Q: The target is DNA-binding protein HU from Bacteroidota: MTKAEVVKSIADTTGVDRQEVLQVVEAFMDTVKNAMSQGDNVYLRGFGSFVVKERAEKTARNISKQTTIIVPARKVPTFKPSKAFTAMIK

The starting nanobody, numbered sequentially along its chain, is: QVQLQESGGGLVQAGGSLRLSCAASGRSVSDLVMGWYRQAPGKERELVATIFLTGSTAYADSVRGRFTIARDNAKNTVYLQMNSLNPEDTAVYYCNAEDTDDETGEIVDYWGQGTQVTVSS

Predicted complex (target, then binder):
Amino acid sequence: MTKAEVVKSIADTTGVDRQEVLQVVEAFMDTVKNAMSQGDNVYLRGFGSFVVKERAEKTARNISKQTTIIVPARKVPTFKPSKAFTAMIK
Amino acid sequence: QVQLQESGGGLVQAGGSLRLSCAASGRSVSDLVMGWYRQAPGKERELVATIFLTGSTAYADSVRGRFTIARDNAKNTVYLQMNSLNPEDTAVYYCNAEDTDDETGEIVDYWGQGTQVTVSS
């Protein structure tokens, strides 16, 4: 399902003009991206959460070289579905 | 905090009907994603029905056409009308509410203690 198909489906369901729906969908995506880039999460009941997870710095051993390697911490944008949403998936 | 109390469970003969109630306190049911789940002995808890903030509903395939979820905002209560019951519907039925935490905004789930439904053949 493409963005164009999503926009058409929303317009048909809500009766809102297709171009206005497109603008709102684009703005929604931009709002989520901007919030997450600033370290804010987005929580939507019945749908899920857009969360920035930090993968912790960790150490690993290089057994052949007898040394320790540091894997740097990084931030990963993630979607965590709500229970109600997850339960719809069969 | 949201508190949920189920009622209306019991013993019913196959082909019969039963209505479960879930009374909520601490939040309006109009602001919650409300659902019913069930767990039979030795099985995992499974979705039965959900009513979303828009009023749209979702049902498990096994109950579609027989069960209806409805919200009563005046009584702050969600109902599950169960018709044409069969022995496979025997389970503990749990009410669930999805809300957001007031401080963190995170999605949180609240559960009732459950009500037993037993369908005899």

A: Every structure and outcome that follows is a model's prediction, untested by experiment.

Q: What does Glu98→His, in the nanobody's CDR3, do?

A: It is predicted to be deleterious. Glu98 hydrogen-bonds to the target's Ser82 and to the backbone of its Gly46, Lys83 and Ala84, while with histidine the model cannot place the nanobody reliably. A carboxylate can accept hydrogen bonds from several directions, which an imidazole ring probably cannot match here. The starting design remains the parent, the one on which further mutations are made.

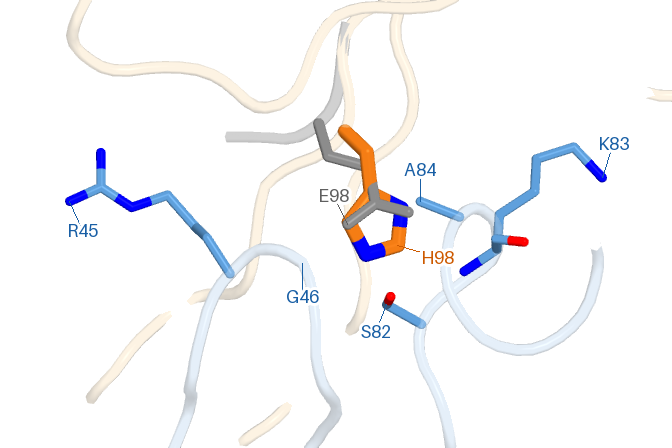
Glu98→His overlaid on the parent's pose, with the old side chain gray, the new one orange and target residues Arg45, Gly46, Ser82, Lys83 and Ala84 blue. The close-ups each come from a single predicted structure, whose polar contacts are dashed; the text follows the consensus of the predictions, so the two can differ.

Q: How about Asp99→Gln with Asp109→Tyr, both in CDR3?

A: The pair is predicted to be neutral and is not kept. Gln99 only grazes the target's Arg45, where aspartate forms a salt bridge, while Tyr109 still rests against target Lys83 and adds a hydrogen bond to its backbone. The loss and the gain may offset each other.

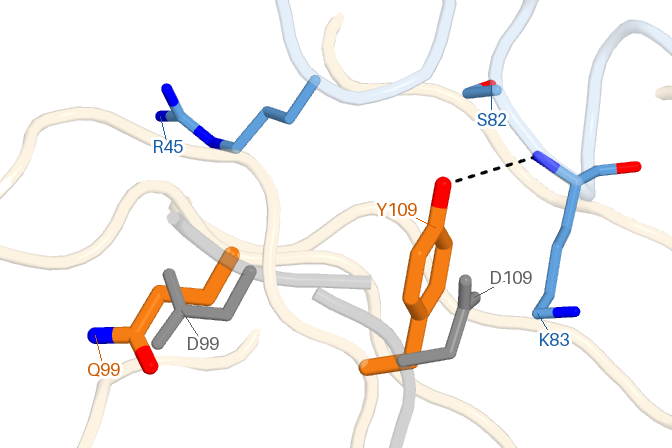
Asp99→Gln and Asp109→Tyr with target Arg45, Ser82 and Lys83.

Q: And Arg27→Tyr in CDR1 with Gly105→Tyr in CDR3?

A: This variant is less likely to bind, by the model, so the parent stays. In the parent, Arg27 lies near the similarly charged target Arg45, and Gly105 brushes target Tyr43. The variant has no dependable pose, leaving it unclear which tyrosine is the trouble.

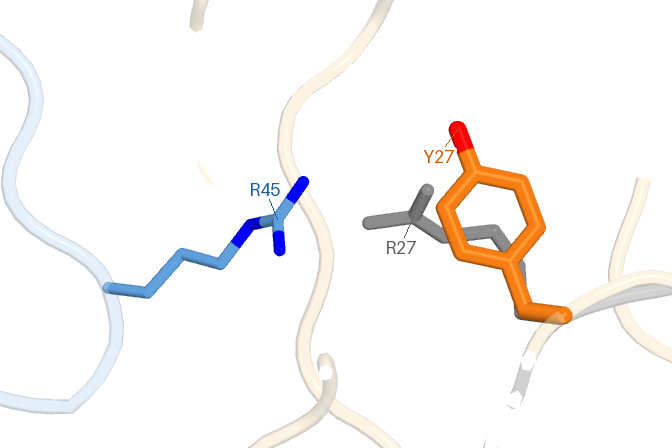
Arg27→Tyr beside target Arg45.

Q: What comes of Asp99→Glu with Glu106→Asp in CDR3?

A: They are computed to be unfavorable and are dropped. The parent's Asp99 pairs with target Arg45 and its Glu106 lies against target Tyr43, but the variant's placement is uncertain. Both charges are preserved, which suggests that side-chain length matters at one or both positions.

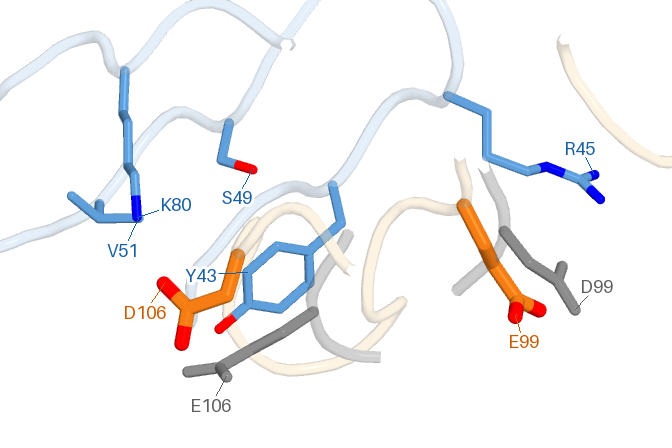
Asp99→Glu and Glu106→Asp overlaid on the parent's pose, near target residues including Tyr43 and Arg45.

Q: What if Arg27→Tyr comes with Phe52→Trp in CDR2?

A: That combination is predicted to diminish binding, and the parent is retained. Phe52 nestles against the target's Gly46, Ala84 and Met88, whereas the variant finds no convincing fit. The larger indole may crowd that patch, but Arg27→Tyr, shared with an earlier unfavorable pair, could equally be responsible.

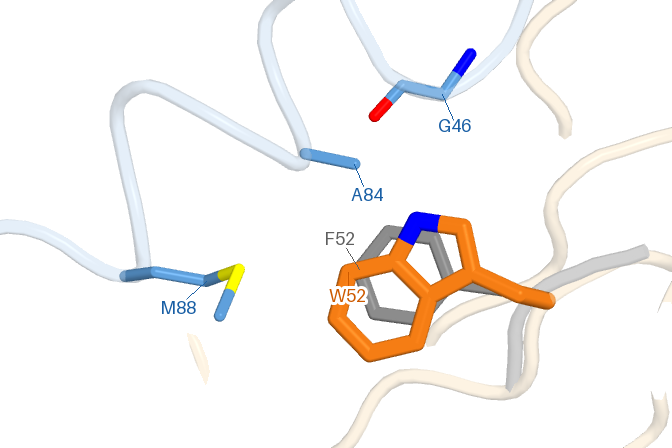
Phe52→Trp overlaid on the parent's pose, with target Gly46, Ala84 and Met88.

Q: How do Glu98→Thr and Glu106→Tyr fare together in CDR3?

A: They are predicted to be deleterious and are set aside. The model cannot settle on a binding mode. Threonine is probably too short to reproduce Glu98's hydrogen bonds to the target backbone, consistent with the histidine result, although replacing Glu106 beside target Tyr43 may also contribute.

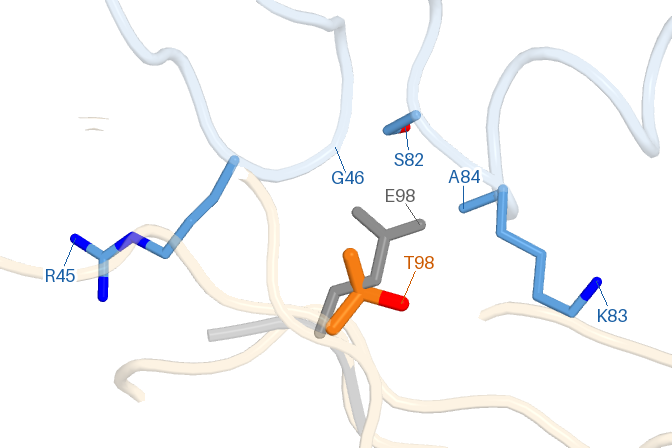
Glu98→Thr overlaid on the parent's pose, among target Arg45, Gly46, Ser82, Lys83 and Ala84.

Q: What about Asp109→Asn in CDR3?

A: It is computed to be favorable, and this variant becomes the parent. The neutral amide leans on target Lys83, as the similarly sized acid does. Nearby, the nanobody's Ile107 gains contact with target Arg45 while its Thr100 loosens from that residue. The same shift appears in the neutral Asp99→Gln and Asp109→Tyr variant, so the contacts do not readily explain the gain.

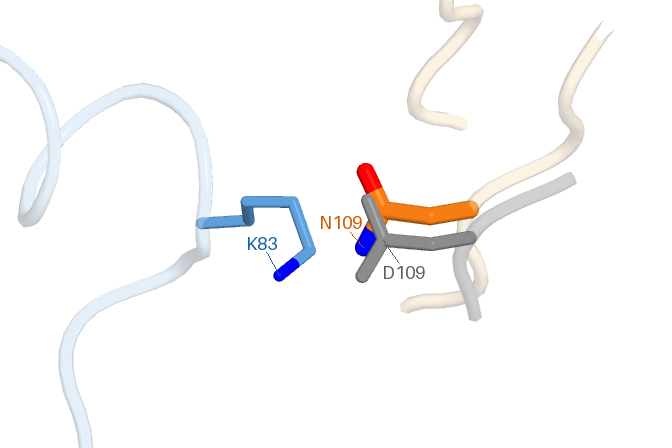
Asp109→Asn beside target Lys83.

Q: And Ile107→Asn, in the same loop?

A: It is predicted to be strongly deleterious and is discarded. Ile107 sits against the target's Leu44, Arg45, Gly48 and Ser82, and with asparagine no trustworthy complex emerges. The branched hydrocarbon probably fills a space where a polar amide would shed water without finding good hydrogen-bond partners.

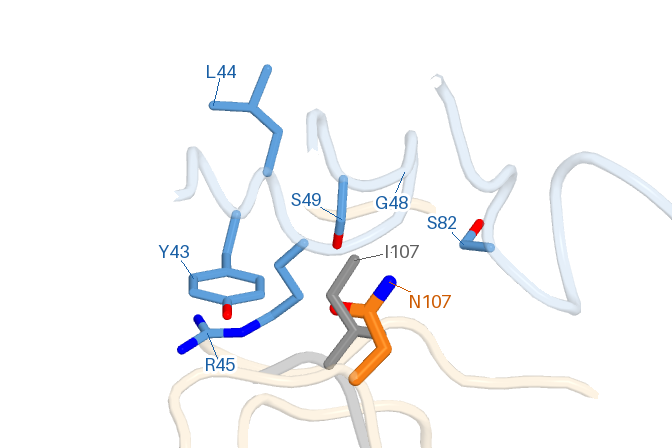
Ile107→Asn among target Tyr43, Leu44, Arg45, Gly48, Ser49 and Ser82.

Q: What happens with Arg27→Asp in CDR1?

A: The variant is far less likely to bind, by the model, so arginine stays. Arg27 is close to the target's Arg45, and an acid might be expected to turn repulsion into attraction. Instead the nanobody's placement becomes unreliable. The contacts do not explain this, though arginine may help shape CDR1.

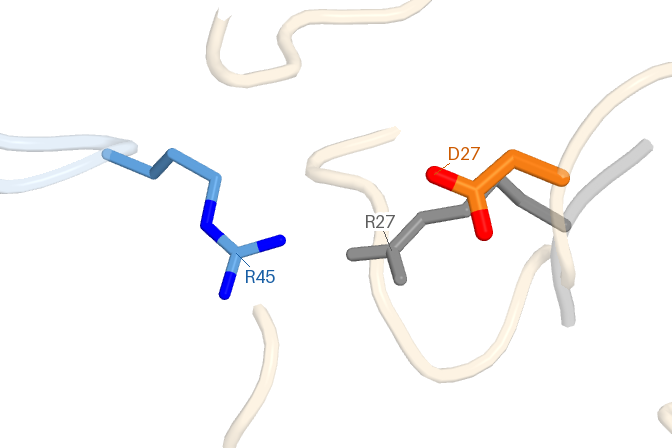
Arg27→Asp beside target Arg45.

Q: What is the effect of Gly105→His in CDR3?

A: It is predicted to be neutral, and the parent keeps glycine. Histidine settles against target Tyr43, which glycine only skims. The added contact apparently brings little net benefit.

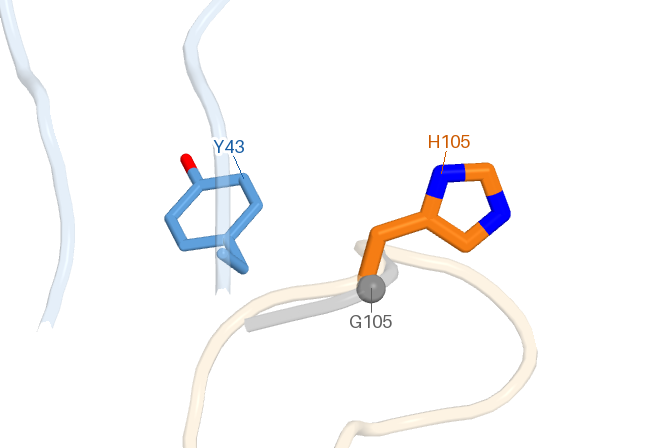
Gly105→His beside target Tyr43.

Q: How does Thr100→Asn, also in CDR3, turn out?

A: It is predicted to boost binding greatly and is carried into the new parent. Threonine hardly reaches the target's Arg45, whereas asparagine lies against it and hydrogen-bonds both to it and to the backbone of target Tyr43. The amide reaches farther and offers separate donor and acceptor groups, which plausibly suits an arginine next to an available stretch of backbone.

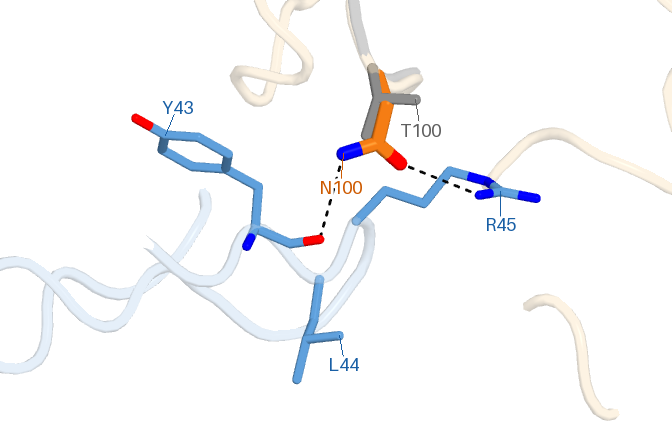
Thr100→Asn with target Tyr43, Leu44 and Arg45.

Q: What about Asn109→Gly in CDR3?

A: It is computed to be unfavorable, so Asn109 remains. Glycine loses the packing against target Lys83, and a new contact between the nanobody's Val33 and target Arg45 does not make up for it. A side chain here seems useful for supporting the lysine, and glycine may also loosen the loop.

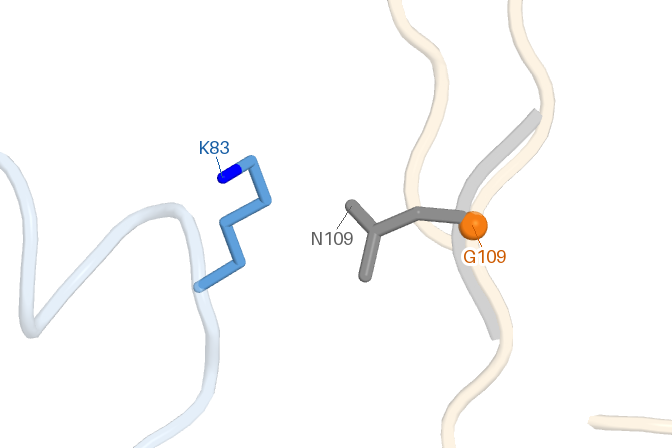
Asn109→Gly beside target Lys83.

Q: And Thr104→Val in CDR3?

A: That is predicted to diminish binding and is not adopted. Both residues make only glancing contact with target Tyr43, so the interface offers no explanation. Valine replaces a hydroxyl with a methyl, and the hydroxyl might matter for the loop's shape or hydration.

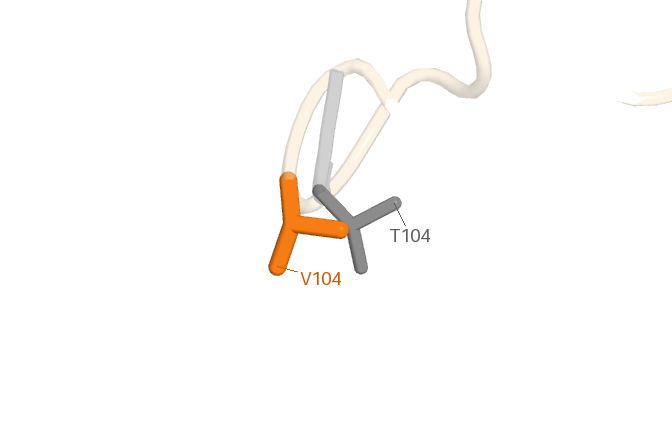
Thr104→Val, with no target residue close enough to be drawn.

Q: What does Asn100→Phe do in that loop?

A: It is computed to be highly unfavorable, and the parent keeps asparagine. The ring lies against the target's Tyr43 and Arg45 but cannot make asparagine's hydrogen bonds. Arg45 also loses contact with the nanobody's Ile107 while gaining it with Val33. Together with the threonine comparison, this suggests that position 100 needs well-placed polar groups more than bulk.

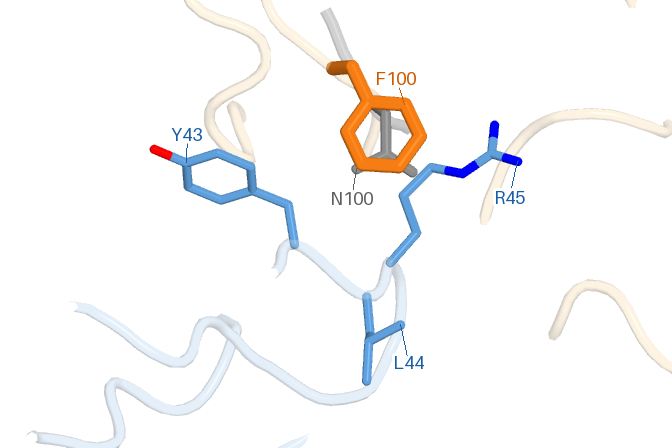
Asn100→Phe with target Tyr43, Leu44 and Arg45.

Q: How about Phe52→Leu in CDR2?

A: It is predicted to diminish binding sharply, so Phe52 stays. In this parent the ring covers target Gly46 and Met88, while leucine makes no lasting contact with the target. The nanobody's framework Tyr37 also parts from target Lys83. Hydrophobicity alone seems insufficient without the ring's reach and flat face.

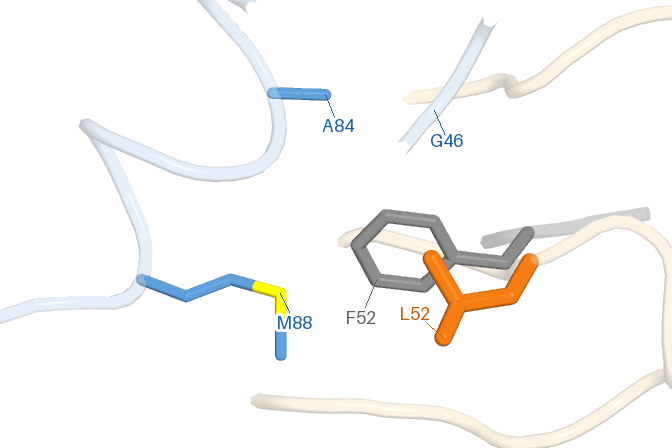
Phe52→Leu with target Gly46, Ala84 and Met88.

Q: What of Ser56→Phe in CDR2 with Asp102→Pro in CDR3?

A: The pair is predicted to be beneficial, and this variant becomes the parent. Ser56 has no persistent target contact, but Phe56 reaches target Met88, and the nanobody's Phe52 regains contact with target Ala84. An aromatic ring suits methionine's nonpolar side chain. Neither residue at position 102 steadily engages the target, though proline might stiffen CDR3. Because the mutations arrive together, neither can be credited alone.

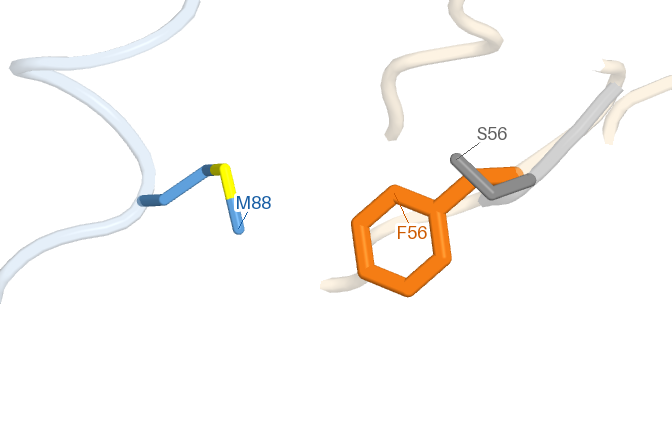
Ser56→Phe beside target Met88.

Q: Which design is best overall?

A: It carries Ser56→Phe, Thr100→Asn, Asp102→Pro and Asp109→Asn. By the model, it is far more likely to bind than the starting design, and its interface is predicted with confidence. Its sequence is: QVQLQESGGGLVQAGGSLRLSCAASGRSVSDLVMGWYRQAPGKERELVATIFLTGFTAYADSVRGRFTIARDNAKNTVYLQMNSLNPEDTAVYYCNAEDNDPETGEIVNYWGQGTQVTVSS

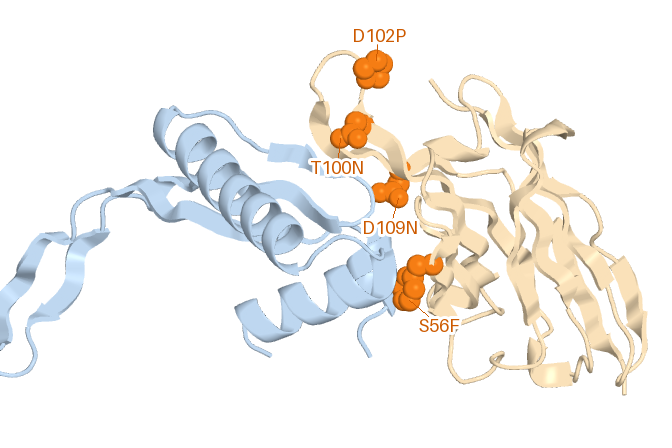
The whole final complex, with the target pale blue, the nanobody pale orange and side chains that differ from the start as orange spheres.

Q: What does this target want from a binder?

A: The predictions favor precise polar contacts from CDR3, flanked by nonpolar packing. Glu98 supplies a carboxylate for target Ser82 and the backbone of Gly46, Lys83 and Ala84. Target Arg45 takes a salt bridge from Asp99 and a hydrogen bond from Asn100, whose additional bond to the target's Tyr43 backbone does not appear in the final design.

For packing, they favor a branched hydrophobic Ile107 against target Leu44 and Gly48, an aromatic Phe52 over target Gly46, Ala84 and Met88, and the small amide of Asn109 beside target Lys83. Phe56 and Pro102 are supported only as a pair.

They disfavor histidine at nanobody position 98, phenylalanine at 100, asparagine at 107, leucine at 52 and glycine at 109. They also favor keeping Arg27 and Thr104, although neither residue's target contacts reveal why.